# Substitutions in a minibinder against a TilS substrate-binding domain protein

The binder covered a surface of helices and loops, where leucines and valines formed a nonpolar patch bordered by charged side chains. This surface belonged to a TilS substrate-binding domain-containing protein from Saccharomonospora, and the sequence used may represent just one domain. Every structure and outcome here came from computation, with nothing measured in the laboratory.

Target sequence: AARARDGADLLVGVLEPAQAPVRRRVLRRWLLDAGIGDLTDGHLRSVDALVGRWRGQGGVFLPGGVEAYRSRDKLALNFRQSTTGGG

Starting minibinder, 94 residues: MSEEELREETMKLLIEALLEEWAERDPERGELIRQMARSPSKSDEEAEEKARIGASVAKEQGREEEMEEFLRYLAEVRPGLSEFIAEVRRSLGQ

Here is the predicted structure of the unmutated complex.
Amino acid sequence: AARARDGADLLVGVLEPAQAPVRRRVLRRWLLDAGIGDLTDGHLRSVDALVGRWRGQGGVFLPGGVEAYRSRDKLALNFRQSTTGGG
Amino acid sequence: MSEEELREETMKLLIEALLEEWAERDPERGELIRQMARSPSKSDEEAEEKARIGASVAKEQGREEEMEEFLRYLAEVRPGLSEFIAEVRRSLGQ
Repeated sequence: AARARDGADLLVGVLEPAQAPVRRRVLRRWLLDAGIGDLTDGHLRSVDALVGRWRGQGGVFLPGGVEAYRSRDKLALNFRQSTTGGG
Repeated sequence: MSEEELREETMKLLIEALLEEWAERDPERGELIRQMARSPSKSDEEAEEKARIGASVAKEQGREEEMEEFLRYLAEVRPGLSEFIAEVRRSLGQ
């Protein structure tokens, strides 16, 4: 099986100047495109905190065993344990 | 993915998010704005027309500062659009 399937990263510097509601729309689209469903406002606010309230905190765990995390100036996804999903 | 490709992808999502935000606040024109957002611009003229429509909606909604913020951000991410952005600013009241 494919070892790690990277979704596209996002650049924090591009997102940071935008207003928080706009950033959350971006994050929702990004996560949906990566196949993550059942997203709540709480999930989006937690992921947005990696951009707007960054303090070196750990990643955000999302439905489907996915983690959103920040590495320097990038937001990225870690697909640790994918369930058999579409196909 | 190169940093420039990553920047462009992130900016594309931002443009779509801004247009969706404006469409949500303009029920009369919301569906047309969403259709515009889904249709990629094939020329500078198409991009200019979309910006004029967006500026008209933002002005009607009292959101001229959000449009200016977007234009400033676009100029930073896509420097090749600087003349286009200057013309949009001029049409907003120089």

The binder's first helix made most of the starting contacts, running from target L11 across V14, L15, V22 and V26 to R25 and R29. Its fourth helix added Y73, against target V14 and P17. Each variant was built from and compared with the baseline, meaning the best design up to that point.

Variant 1. R7S + L18M scored below the starting baseline. Binder R7 had rested against target L11, and binder L18 against target V22. Serine shortened one side chain and methionine made the other more flexible, but the variant could not be placed reliably on the target, so neither could be singled out.

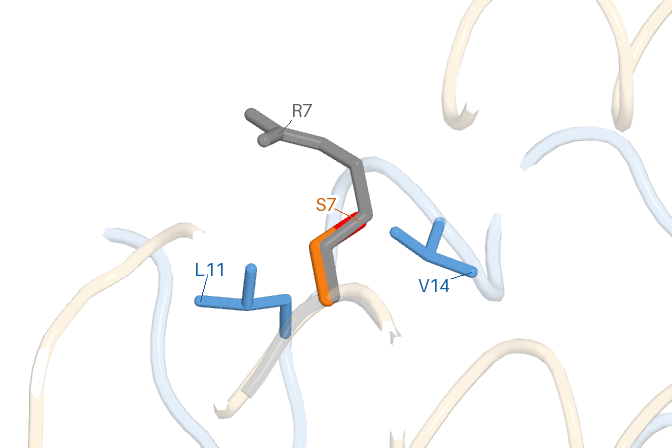
R7S is shown with the old side chain in gray, the new one in orange, and target L11 and V14 in blue. Here and below, any dashes link polar atoms that lie close in one sampled model; the text follows the consensus of the predictions, so the two can differ.

Variant 2. L6F + L13M underperformed in silico. Binder L6 had nestled among target D9, L10, L11 and K74, while binder L13 lay on target V26 and R29. A rigid aromatic ring may have fitted the first site poorly, although the new pose was too uncertain to tell.

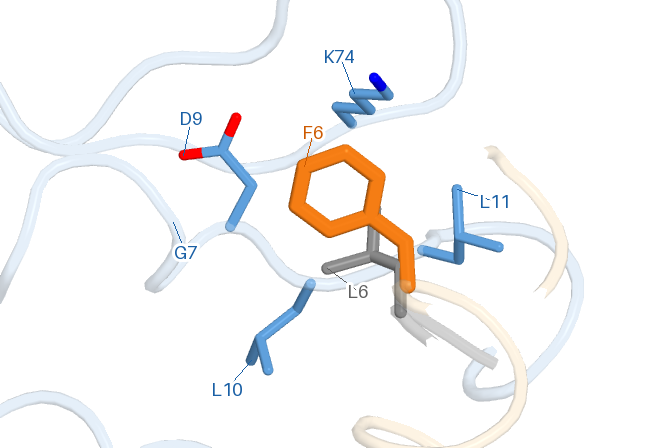
L6F is shown with target D9, L10, L11 and K74.

Variant 3. For T10L + A17Y, the predicted effect was strongly negative. Binder T10 had hydrogen-bonded to the backbone of target L11 while touching V14 and L15, and binder A17 had sat against target R25. No dependable pose emerged. Leucine lacks threonine's hydroxyl and tyrosine needs far more room than alanine, so either could have been costly.

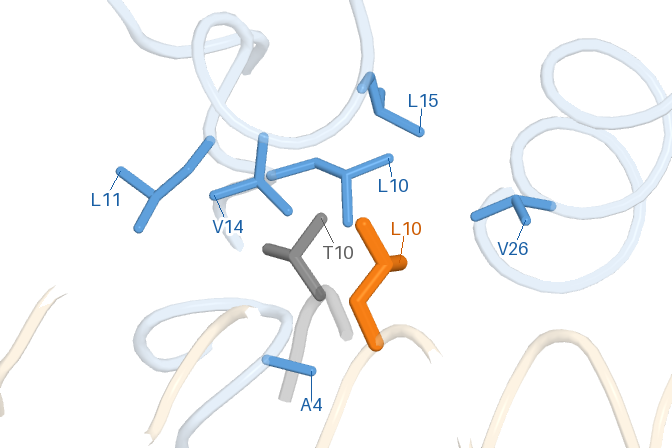
T10L appears beside target L11, V14 and L15.

Variant 4. L14M + A17I was computed to be unfavorable. Binder L14 had covered target L15 and V26, about a helical turn from where binder A17 met target R25. Both replacements were nonpolar, which suggested a problem of shape, but their contacts could not be established.

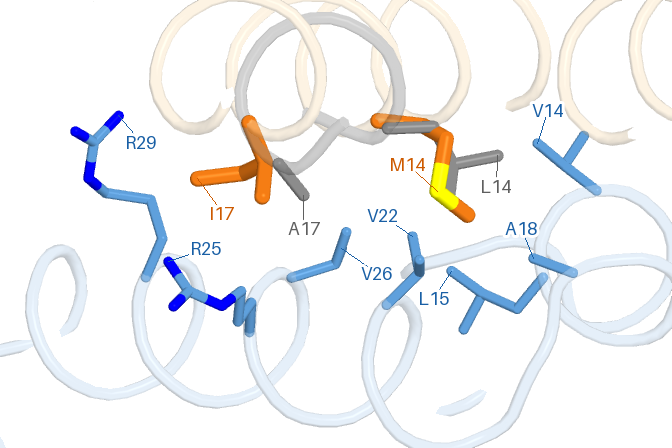
L14M + A17I is shown with target L15, V22, R25 and V26.

Variant 5. L14M alone also scored below the baseline, so it needed no help from A17I to do harm. The model again gave no trustworthy placement. Branched leucine may have fitted target L15 and V26 better than the more flexible methionine.

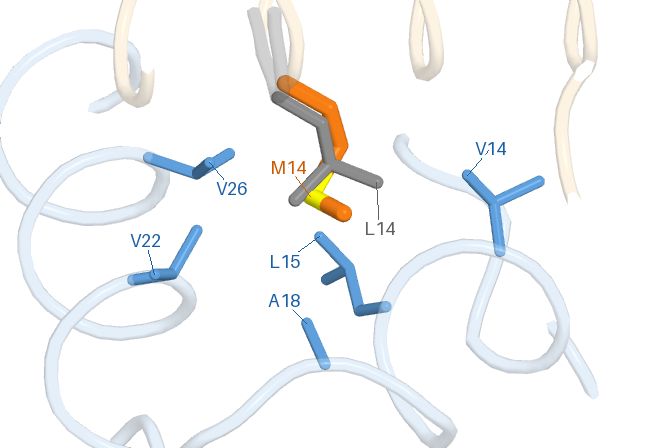
L14M appears with target V14, L15, A18, V22 and V26.

Variant 6. L6W + E24Y underperformed by a wide margin in silico. It put a large ring where binder L6 had met the target loop around L10, and removed the charge behind binder E24's salt bridge to target R25. Crowding and lost attraction were both plausible, with no reliable pose to separate them.

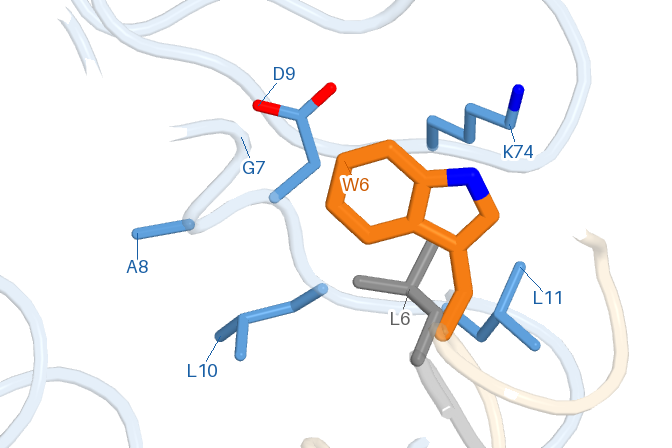
L6W is drawn with target D9, L10, L11 and K74.

Variant 7. A17P + E69Q scored far below the baseline, which was still the starting design. Binder A17 had contacted target R25, whereas binder E69 only grazed target Q19. The new arrangement was unresolved, but proline was the likelier cause, since it lacks the backbone amide hydrogen needed within a helix.

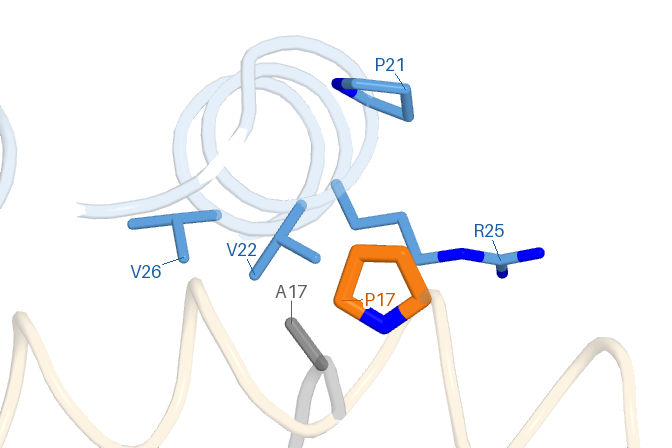
A17P is shown near target V22, R25 and V26, with the variant superimposed on the earlier design's pose.

Variant 8. L6Q + L18Q scored far above the starting design and became the baseline. Binder Q6 gave up leucine's packing on target D9 and L10, kept L11, and formed a hydrogen bond to K74. Binder Q18 lay against target V22 as leucine had. Glutamine can pack through its methylene groups while offering a polar tip to lysine or water, which may have suited the edges of the patch. The comparison did not divide the credit between the substitutions.

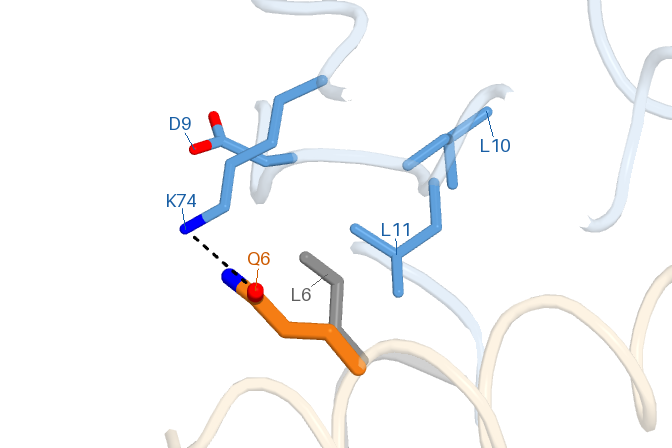
L6Q is shown with target D9, L10, L11 and K74.

Variant 9. A17R was computed to be highly unfavorable. In the new baseline, binder A17 was tucked against target R25 and V26; with arginine, no convincing pose was found. Repulsion from target R25 was possible, but the setbacks involving tyrosine, isoleucine and proline suggested a broader need for a small, helix-friendly residue.

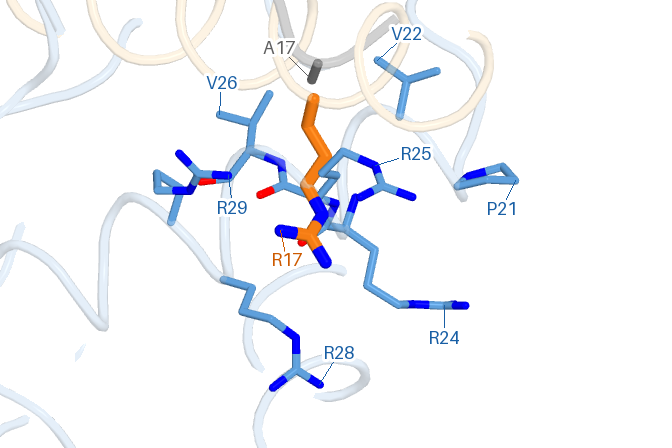
A17R appears near target R25, V26 and R29, with the variant overlaid on the earlier design's pose.

Variant 10. Q6N + L13K had a large negative predicted effect. The shorter binder N6 still touched target L11 but lost the hydrogen bond to K74. Binder K13 retained leucine's contact with target V26 and added packing on L10 and a salt bridge to D33. These additions may not have repaid the lost bond or the cost of bringing a charge onto nonpolar surface.

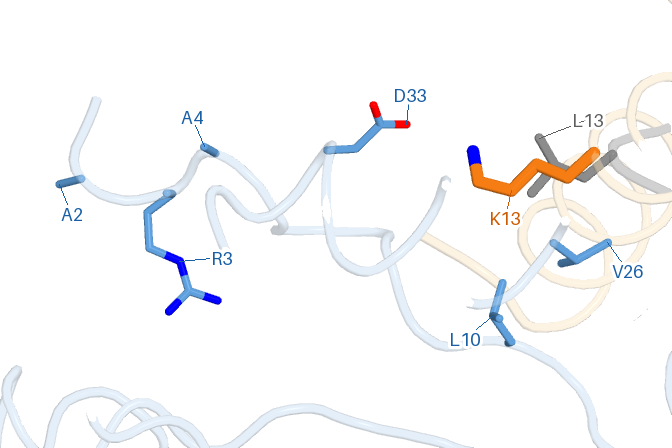
L13K is drawn with target L10, V26 and D33.

Variant 11. P40V scored far below the baseline. Binder P40, in a loop, had touched target A1, while valine made no consistent contact. That small loss hardly explained so large a drop; proline's rigidity may have helped shape the binder's loop.

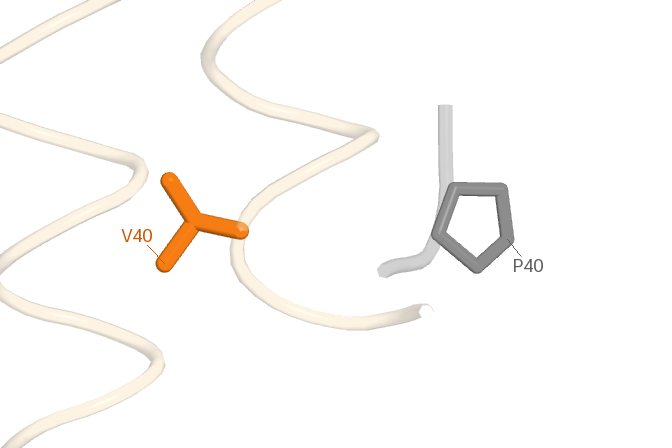
P40V is shown with the old binder overlaid on the new pose and no target residue near enough to draw.

Variant 12. Q6L + R38A scored about level with the baseline and was not kept. Restoring binder L6 exchanged the hydrogen bond to target K74 for broader packing on D9, L10, L11 and K74. Binder residue 38 only brushed target R29 in either form. Unless R38A masked a difference, leucine and glutamine served similarly at position 6, pointing indirectly to L18Q as the source of the earlier gain.

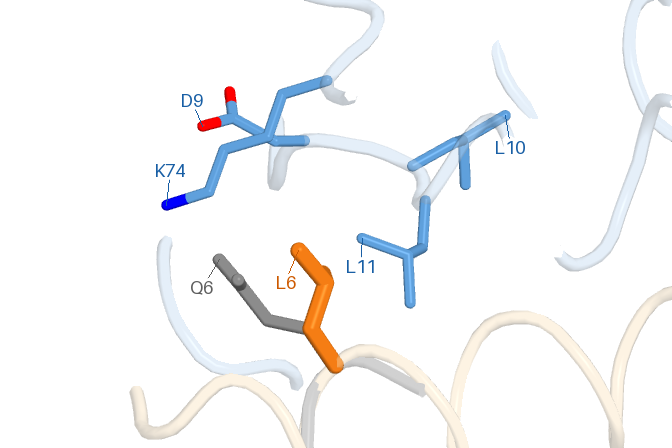
Q6L appears with target D9, L10, L11 and K74.

Variant 13. E9R + Y73I outperformed the baseline in silico, and both substitutions were carried forward. Binder E9 had lacked a stable partner, whereas R9 hydrogen-bonded to the backbone of target G7, A8 and D9 and leaned on A8. Binder Y73 had bonded to the backbone of target V14 and packed against P17 and A18, but I73 held no persistent contact. The pose shifted, and binder M1 reached target G7. Arginine's ability to donate hydrogen bonds to loop carbonyls offered a plausible explanation, though neither substitution was tested alone.

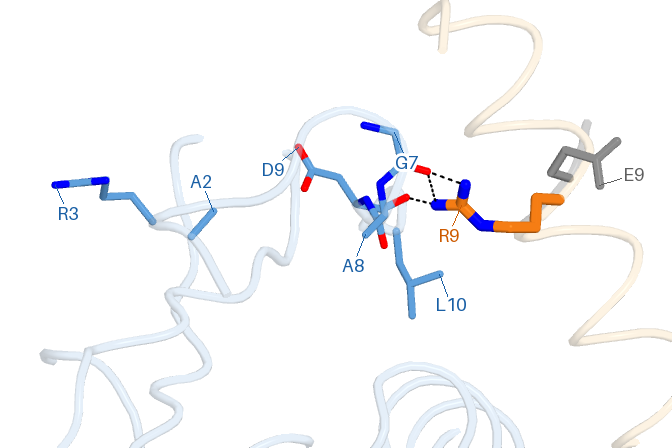
E9R is shown with target G7, A8 and D9.

Variant 14. The predicted effect of M11L + L13E was negative. Binder residue 11 went from skimming target V14 to packing against it, and binder residue 13 stayed on target V26. The contacts alone did not explain the decline, but a carboxylate beside valine may have lost hydration without gaining a partner.

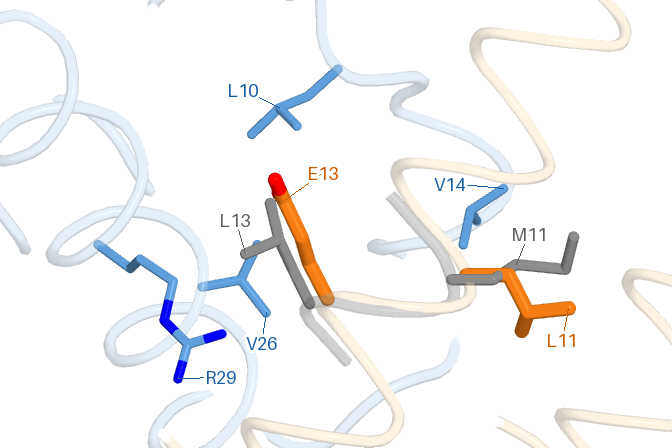
M11L + L13E is drawn with target L10, V14, V26 and R29.

Variant 15. V77N was computed to be favorable and joined the baseline. On the binder's fourth helix, V77 had made no lasting contact, while N77 settled against target V14. Elsewhere, binder M1 moved from target G7 to A8, and binder Q6 gained packing on target D9 and K74. Binder R7 left target V14, and binder R9 lost its bond to target G7. The benefit may therefore have come partly from a wider adjustment of the interface.

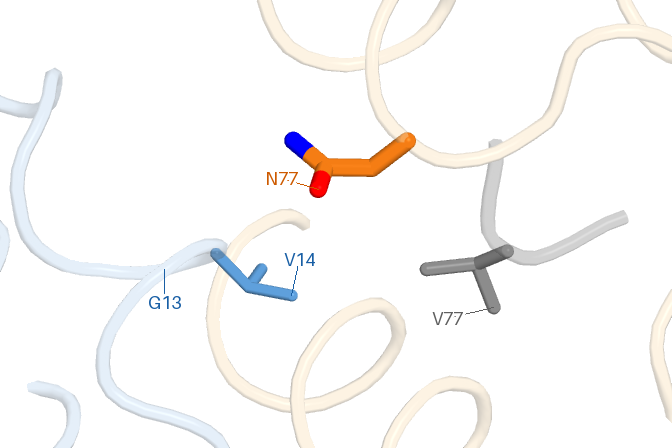
V77N appears with target G13 and V14, with the old binder superimposed on the new pose.

Variant 16. L13N scored below the baseline. Binder L13 had spanned target V26 and R29, but asparagine reached only V26, and a backbone hydrogen bond between binder R38 and target R29 disappeared. Together with the paired variants carrying methionine, lysine or glutamate here, this suggested that both leucine's shape and its nonpolar character mattered.

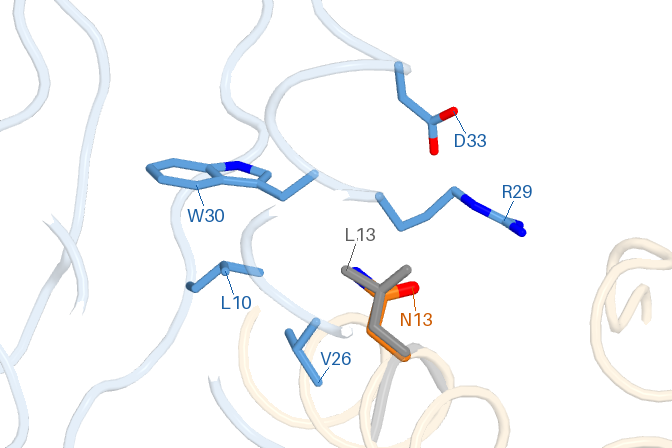
L13N is shown with target V26, R29, W30 and D33.

The best design was variant 15, carrying L6Q + E9R + L18Q + Y73I + V77N. It scored far above the start, and its interface was predicted with confidence.

Final sequence: MSEEEQRERTMKLLIEAQLEEWAERDPERGELIRQMARSPSKSDEEAEEKARIGASVAKEQGREEEMEEFLRILAENRPGLSEFIAEVRRSLGQ

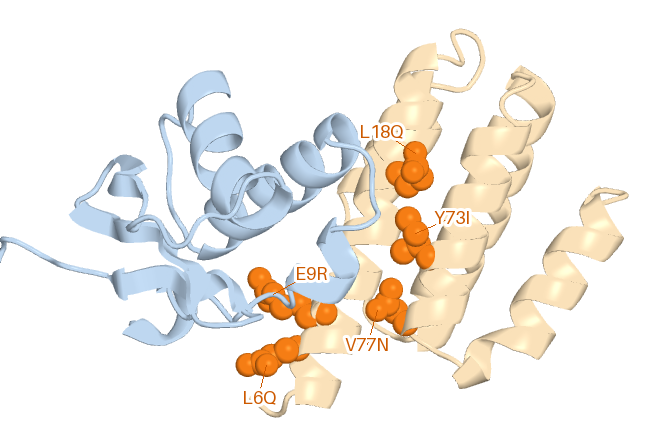
The whole final complex shows the target in pale blue, the binder in pale orange, and side chains changed from the start as orange spheres.

For this target, the predictions favored a helix laid along the nonpolar patch. At its center, binder T10 combined packing with a hydrogen bond to the backbone of target L11, binder L13 and L14 covered target V26, and the small binder A17 fitted against target R25 and V26.

Around that center, the favored design was largely polar. Binder Q6 bonded to target K74, although leucine appeared comparable there. Binder R9 lay on target A8, binder Q18 on target V22, and the acidic binder E20 and E21 formed salt bridges with target R25. From the binder's fourth helix, E69 bonded to target Q19, N77 met target V14, and I73 packed against target P17 and A18 in the final model.

The predictions disfavored bulk or proline at binder position 17, polar or charged residues at 13, methionine at 14, and valine in place of the loop proline at 40. Aromatic rings at binder position 6 and the loss of binder T10 also accompanied poorer outcomes, but only in paired substitutions, so those cautions were less certain.